Scientist: The target is aryl-sulfate sulfotransferase from Phyllobacteriaceae.

Its sequence is: MNGPAGPAPQSGSPQSGSIVRKRSISIRGHATSFSLEDAFFEIVEAIARQRGISLAALVAEIDDNRDKRANLSSALRLHALEWVKSGGRIEE

The starting minibinder is: SPEERLERQLSVALSRAFRALANGRSKATQLALAERARRLAKRSPKRQDIPELIDKMLEWIRELPQ

This is the structural model for those sequences.
Amino acid sequence: MNGPAGPAPQSGSPQSGSIVRKRSISIRGHATSFSLEDAFFEIVEAIARQRGISLAALVAEIDDNRDKRANLSSALRLHALEWVKSGGRIEE
Amino acid sequence: SPEERLERQLSVALSRAFRALANGRSKATQLALAERARRLAKRSPKRQDIPELIDKMLEWIRELPQ
Repeated sequence: MNGPAGPAPQSGSPQSGSIVRKRSISIRGHATSFSLEDAFFEIVEAIARQRGISLAALVAEIDDNRDKRANLSSALRLHALEWVKSGGRIEE
Repeated sequence: SPEERLERQLSVALSRAFRALANGRSKATQLALAERARRLAKRSPKRQDIPELIDKMLEWIRELPQ
């Protein structure tokens, strides 16, 4: 467990939240997938909790309203950014 | 591949910039991280949605109090 004298300080990853994961949900009976960094996904989950709706419902709403130029992942990133701009915060 | 490496670097930089924003880090930290993400995004041709997101981040950060 303990290493040699003087423990190595870098046990934490500076890339926490940078992992991109493919995710799938059902929207209107169709499987929809998107790839999103954990950092953004955590905020999307927080938004759904604050609004009292399911993640799938939030993603469907964003998908319905997104700019045609933006894929779903980009629309989700933008939505997370706008929420933070309005005063939303994740708790660390 | 070089494209995959660039995409990973951009994802890391974008995530760091976003987390700094979301956690209320200093203006200087937010600027530095967003500007790095912007430089990486400019090296990724043909996509407008990521540079637009970063430009919105930068516009907001620049208006933050010192």

Colleague: Every structure and binding effect we discuss is a computational prediction, not a measurement.

Scientist: Would S11N be a step backward for this binder?

Colleague: Yes, predicted binding worsens sharply. Ser11, in the binder's first helix, only grazes the target's Val20 and Glu37. Asparagine settles against target Ile19 and Val20, but binder Leu14 loses target Phe40, and binder Phe18 loses target Ala39 and Val84. The larger side chain may nudge the helix away from those hydrophobic contacts.

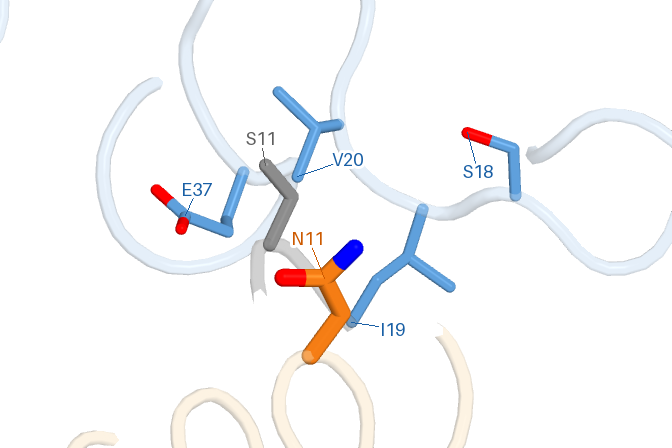
S11N beside target Ser18, Ile19, Val20 and Glu37, with the old side chain gray, the new one orange and target residues blue. The close-ups each come from a single predicted structure, whose polar contacts are dashed; the text follows the consensus of the predictions, so the two can differ.

Scientist: Is W60Y a neutral change as far as binding goes?

Colleague: No, it's predicted to be beneficial, and this variant becomes the running best. In the binder's third helix, Trp60 rests against the target's Val84 and Lys85, while tyrosine keeps only Lys85. A smaller ring may fit more comfortably, though the contacts alone don't explain the gain.

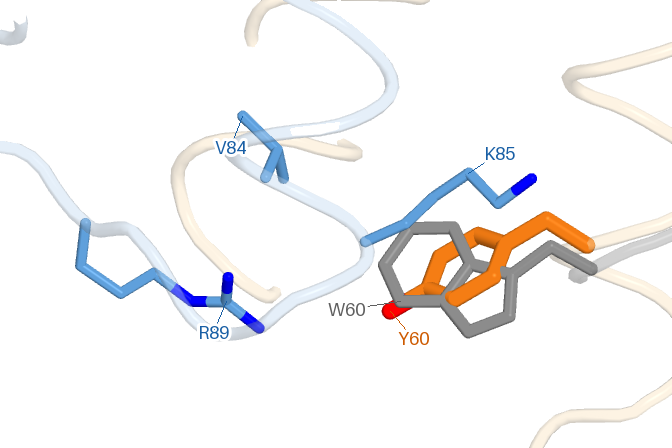
W60Y with target Val84, Lys85 and Arg89.

Scientist: Does the Y60E variant retain less affinity for the target than the running best?

Colleague: Yes, it's expected to retain less, so tyrosine stays. Glutamate still lies against the target's Lys85, but no salt bridge appears despite their opposite charges. An aromatic ring probably makes a better partner for the hydrocarbon stretch of that lysine.

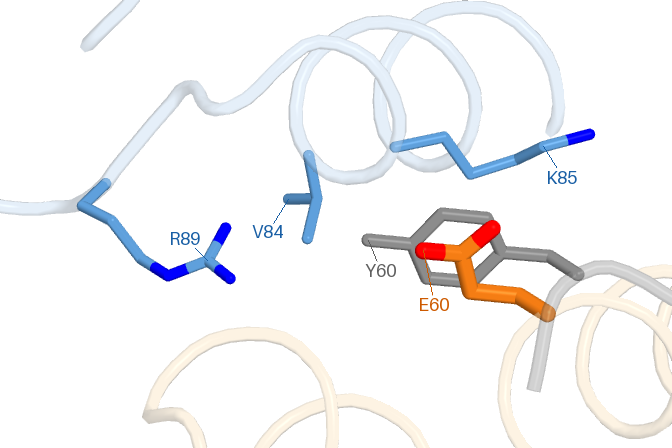
Y60E with target Val84, Lys85 and Arg89.

Scientist: Would F18K likely compromise the binder's hold on the target?

Colleague: Yes, severely, according to the prediction. From the first helix, binder Phe18 nestles among the target's Ala39, Phe40, Ile43, Ala80, Leu81 and Val84. With lysine, the binder can't be placed reliably at all. Burying a charge in that hydrophobic pocket is presumably too costly, and phenylalanine is kept.

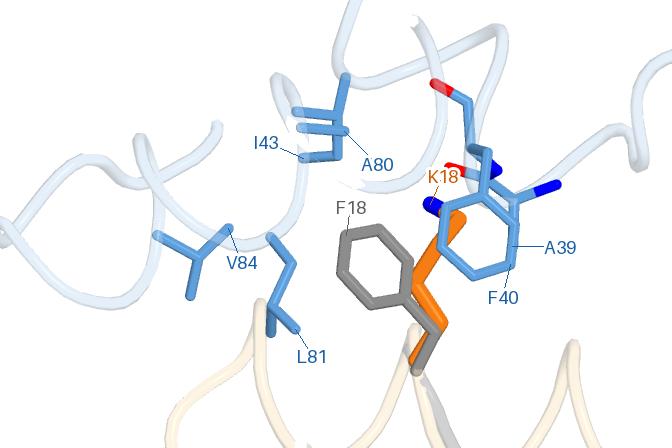
F18K laid onto the earlier design's pose, amid target Ala39, Phe40, Ile43, Ala80, Leu81 and Val84.

Scientist: Does K56V weaken binding?

Colleague: No, modelled binding looks unaffected. Lys56, in the binder's third helix, leans on target Leu78, whereas valine meets target Leu81. Binder Leu53 picks up the Leu78 contact, and binder Met57 reaches target Phe40. That seems an even exchange of nonpolar packing, and the running best keeps lysine.

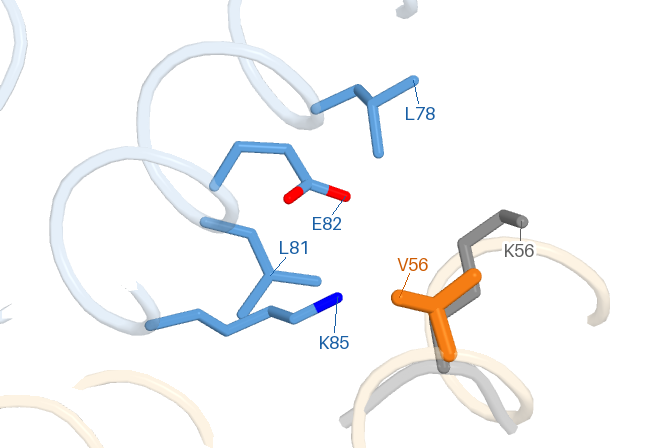
K56V near target Leu78, Leu81, Glu82 and Lys85.

Scientist: Would R19L set the binder back?

Colleague: No, the prediction is more like standing still. Leucine preserves this first-helix position's contact with target Ala39 but gives up the salt bridge to target Glu42. Binder Ala22 gains packing and a backbone hydrogen bond with target Ile90, while binder Leu21 and Ala22 come away from the target helix bearing Val84. The gains may offset the losses, and arginine stays.

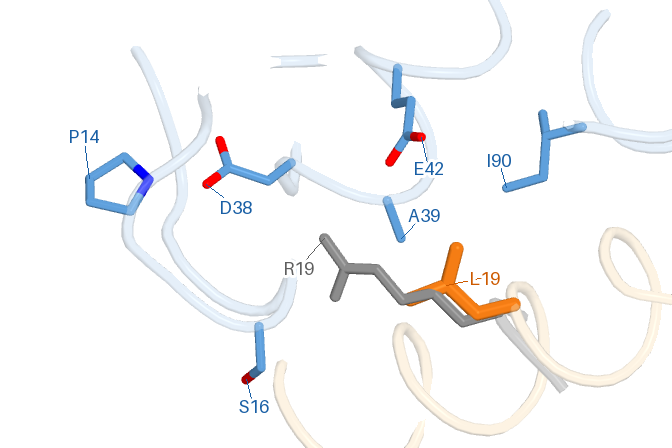
R19L near target Asp38, Ala39, Glu42 and Ile90.

Scientist: Is Y60F neutral for binding?

Colleague: Yes, it's computed to be about neutral. Phenylalanine lies against the target's Lys85 just as tyrosine does. Taken with the glutamate result, that suggests the ring matters more than the hydroxyl. The running best keeps Tyr60.

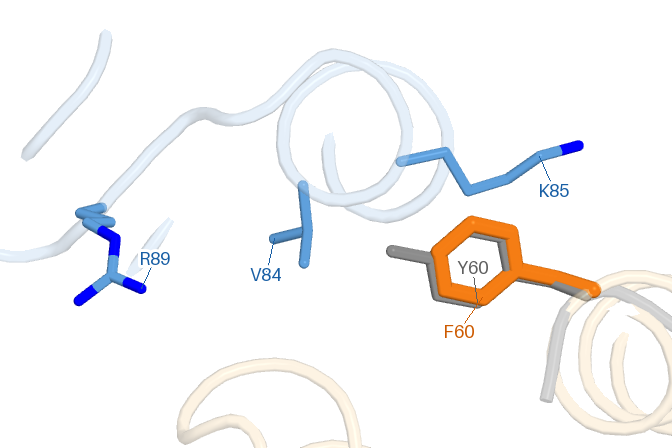
Y60F with target Val84, Lys85 and Arg89.

Scientist: Does F18W leave the binder with less affinity than the running best?

Colleague: Yes, predicted affinity falls, so it isn't adopted. Tryptophan keeps much of the pocket, reaches target Arg77 and hydrogen-bonds to target Glu37, but loses target Ala39 and Val84. The binder's Leu14, Leu21 and Ala22 also lose hydrophobic contacts, despite new ones to the target's loops at Val20 and Ile90. The bulkier ring seems to disturb the surrounding fit.

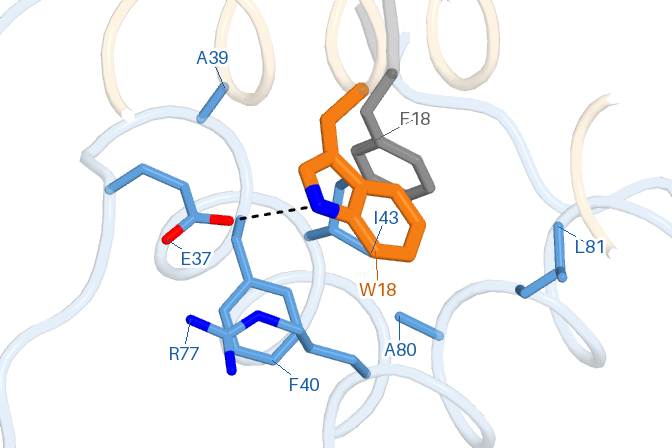
F18W among target Glu37, Ala39, Phe40, Ile43, Arg77, Ala80 and Leu81.

Scientist: Would A22V be likely to loosen the binder's hold?

Colleague: Unlikely; the modelled hold stays about the same. Ala22, in the binder's first helix, touches target Val84, and valine extends that to target Ile43. Binder Ser11 also gains a hydrogen bond to target Glu37, and binder Val12 meets target Ser18. These extra contacts bring no clear benefit, so valine isn't carried forward.

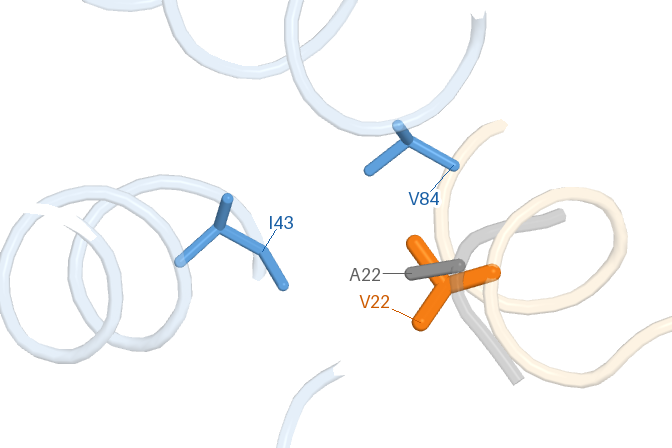
A22V beside target Ile43 and Val84.

Scientist: Does A22R weaken binding?

Colleague: No, it strengthens predicted binding and joins W60Y in the running best. Like valine, arginine reaches the target's Ile43 as well as Val84, but it also forms a salt bridge with target Glu42 and a hydrogen bond to the backbone of target Ala39. Those polar links plausibly make the difference. Farther off, binder Glu52 pairs with target Arg69, and binder Leu53 contacts target Leu78.

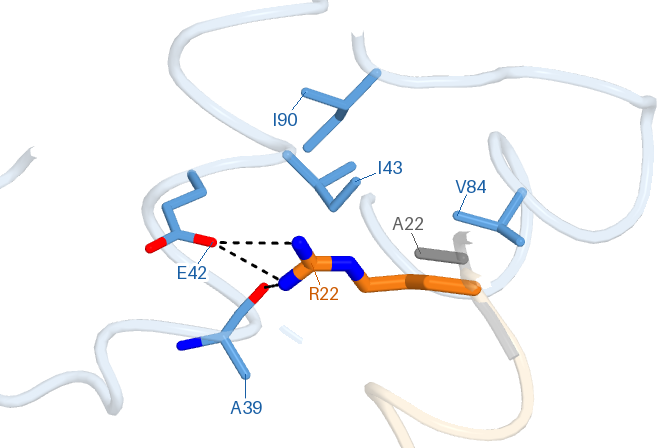
A22R with target Ala39, Glu42, Ile43, Val84 and Ile90.

Scientist: Would E52Y be a step backward?

Colleague: No, computed binding stays roughly where it is. In the binder's third helix, Glu52 trades its salt bridge with target Arg69 for a tyrosine that just brushes target Leu78. The bridge from binder Asp49 to target Arg77 goes too, suggesting that neither pair contributes much. Glutamate remains.

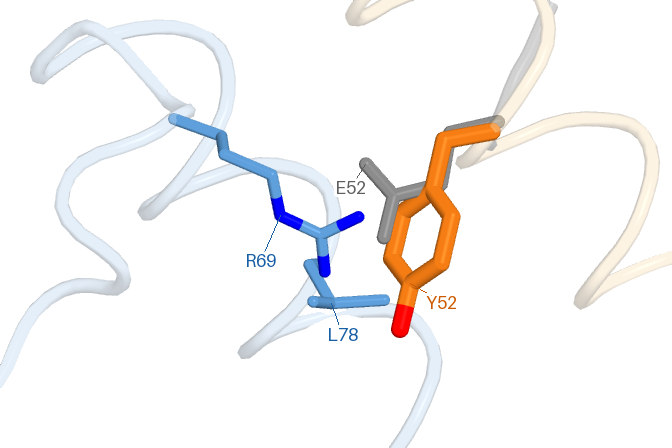
E52Y near target Arg69 and Leu78.

Scientist: Is F18Y a neutral substitution?

Colleague: No, it's predicted to be highly detrimental, so phenylalanine stays. No trustworthy bound arrangement emerges, which leaves no new contacts to compare. The added hydroxyl may land in the hydrophobic pocket without a hydrogen-bond partner. Size alone is an unlikely explanation, since the larger tryptophan still finds a pose.

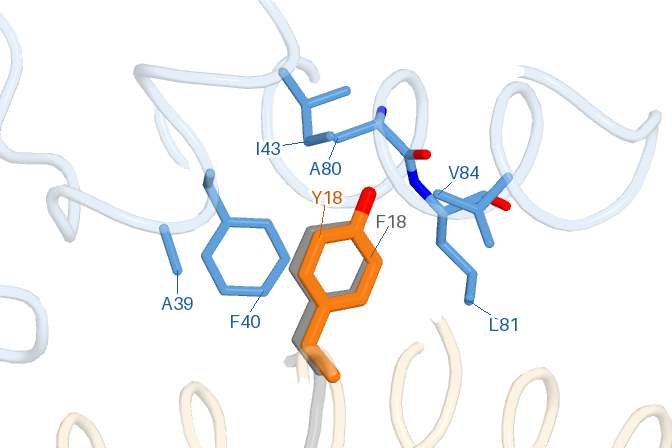
F18Y amid target Ala39, Phe40, Ile43, Ala80, Leu81 and Val84.

Scientist: Does the L21I variant retain less affinity than the running best?

Colleague: No, it's expected to retain about the same. Leu21, in the binder's first helix, sits against the target's Leu81 and Val84, which isoleucine only skims. Target Phe40 loses binder Leu14 but gains binder Met57, and the salt bridges from binder Asp49 and Glu52 disappear. A looser hydrophobic fit seems tolerable here, though leucine is kept.

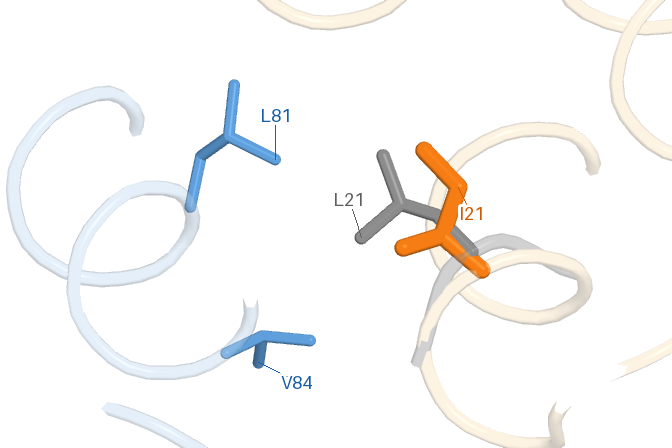
L21I beside target Leu81 and Val84.

Scientist: Would L14Y likely compromise the hold on the target?

Colleague: Probably not; the predicted hold is much the same. Leu14, in the binder's first helix, contacts target Phe40. Tyrosine maintains that and adds packing and a hydrogen bond with target Glu37, while binder Glu52 loses its salt bridge. There appears to be room for a larger residue, but without a clear gain, leucine stays.

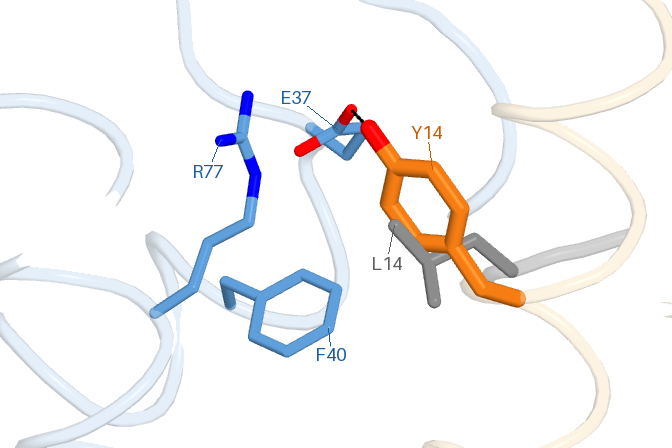
L14Y with target Glu37, Phe40 and Arg77.

Scientist: Does L21K weaken binding?

Colleague: Yes, drastically in the prediction, and it's set aside. Leucine covers the target's Leu81 and Val84, whereas the lysine variant has no dependable docked position. As at binder position 18, the likely problem is a charge facing a nonpolar surface that can't replace the water it would shed.

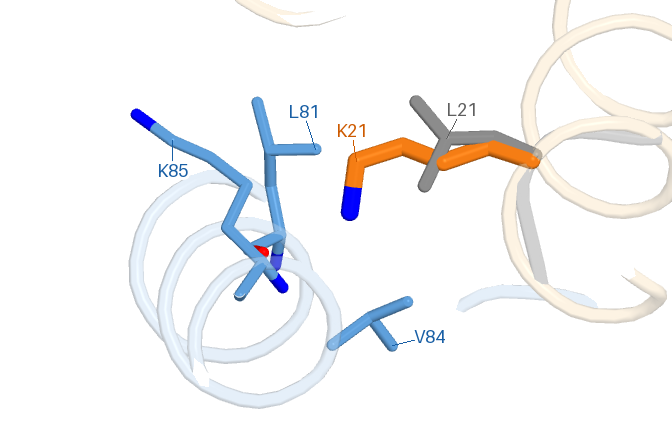
L21K laid onto the earlier design's pose, near target Leu81, Val84 and Lys85.

Scientist: Would M57F be a step backward for this binder?

Colleague: Yes, modelled binding worsens, so methionine remains. Both side chains reach target Leu81 from the binder's third helix, but with phenylalanine, binder Leu53 loses the target's Phe40 and Leu81. The rigid ring may displace that neighbor, one helical turn away, where flexible methionine accommodates it.

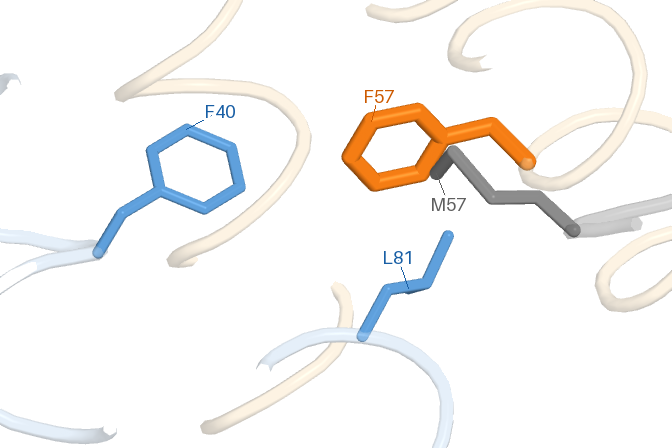
M57F beside target Phe40 and Leu81.

Scientist: Is L21P neutral as far as binding goes?

Colleague: No, it's computed to be very damaging, and leucine stays. Proline makes no lasting contact with the target, giving up both Leu81 and Val84 there. Binder Arg22 also loses its hydrogen bond to target Ala39, and binder Glu52 its salt bridge. Proline lacks the backbone hydrogen that a helix relies on, so it may distort this stretch as well.

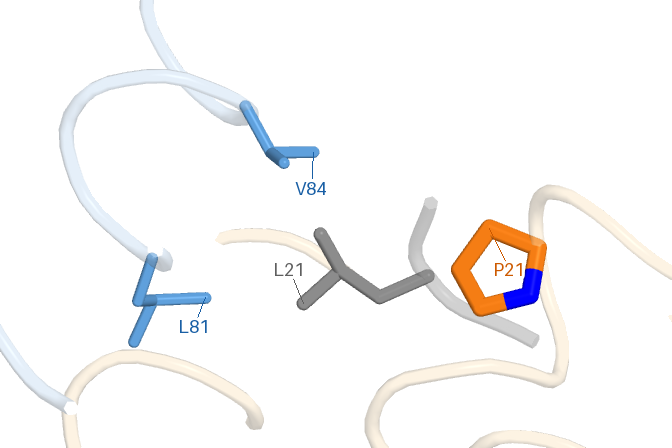
L21P beside target Leu81 and Val84.

Scientist: Does K56H leave less affinity than the running best has?

Colleague: No, predicted affinity is about level, and lysine is retained. Histidine rests on target Leu78 as lysine does, although binder Glu52 parts from target Arg69. With valine tolerated too, binder position 56 seems fairly undemanding.

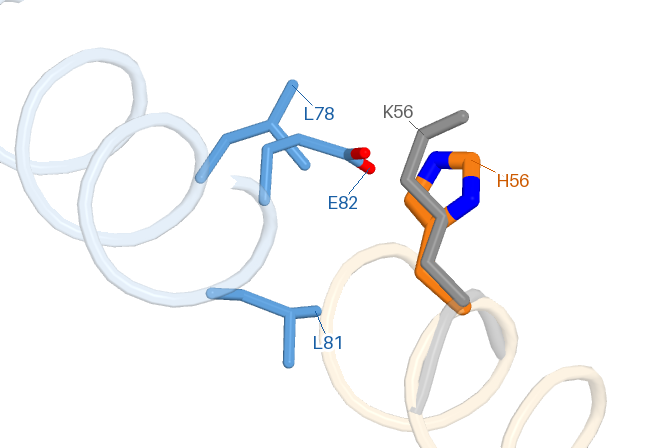
K56H near target Leu78, Leu81 and Glu82.

Scientist: Would R22K be likely to compromise the binder's hold?

Colleague: Yes, the hold is expected to weaken. Lysine keeps the positive charge and the packing against target Ile43 and Val84, but loses the links to target Glu42 and the Ala39 backbone. The salt bridges from binder Asp49 and Glu52 vanish too, though L21I loses those without evident cost. That points to arginine's branched guanidinium group, which can engage several partners at once.

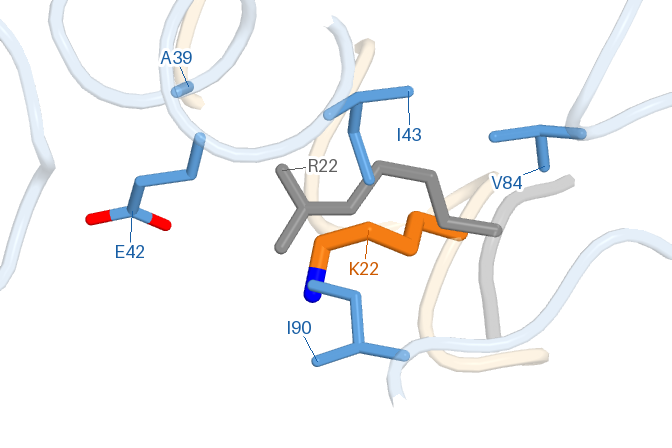
R22K with target Ala39, Glu42, Ile43, Val84 and Ile90.

Scientist: Which design comes out best overall?

Colleague: The one carrying W60Y+A22R. It's predicted to bind far better than the starting design, and its interface is modelled with confidence.

Its sequence is: SPEERLERQLSVALSRAFRALRNGRSKATQLALAERARRLAKRSPKRQDIPELIDKMLEYIRELPQ

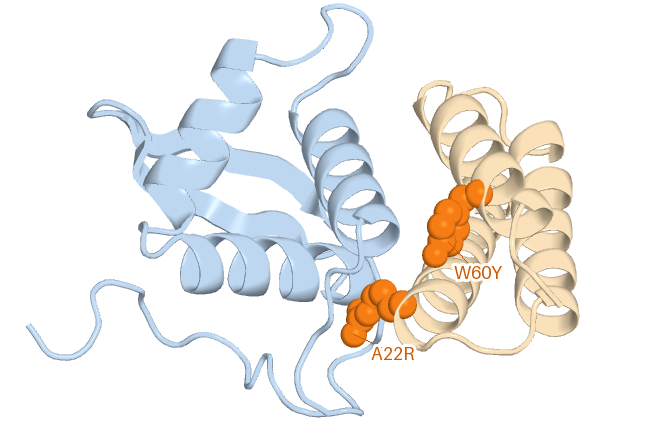
The whole final complex, with the target pale blue, the binder pale orange and the substituted side chains, Arg22 and Tyr60, as orange spheres.

Scientist: So what does this target want from a binder?

Colleague: The predictions favor close hydrophobic cover over the target's helical surface around Phe40, Ile43, Leu81 and Val84. On the binder, that means phenylalanine at 18 and an aliphatic residue, leucine or isoleucine, at 21, supported by Leu53 and a flexible Met57. Beside that core, they favor arginine at 22, reaching the target's Glu42 and Ala39 backbone, and a single aromatic ring at 60, tyrosine or phenylalanine, against the target's Lys85.

Binder positions 14, 19, 52 and 56 tolerate the substitutions tried, so a contact gained or lost doesn't necessarily change predicted binding. What the predictions disfavor is lysine at 18 or 21, a hydroxyl on the ring at 18, proline at 21, glutamate at 60, and lysine as a stand-in for Arg22. They also argue against the added bulk of Asn11, Trp18 or Phe57, each of which touches the target while other binder residues lose their hydrophobic packing.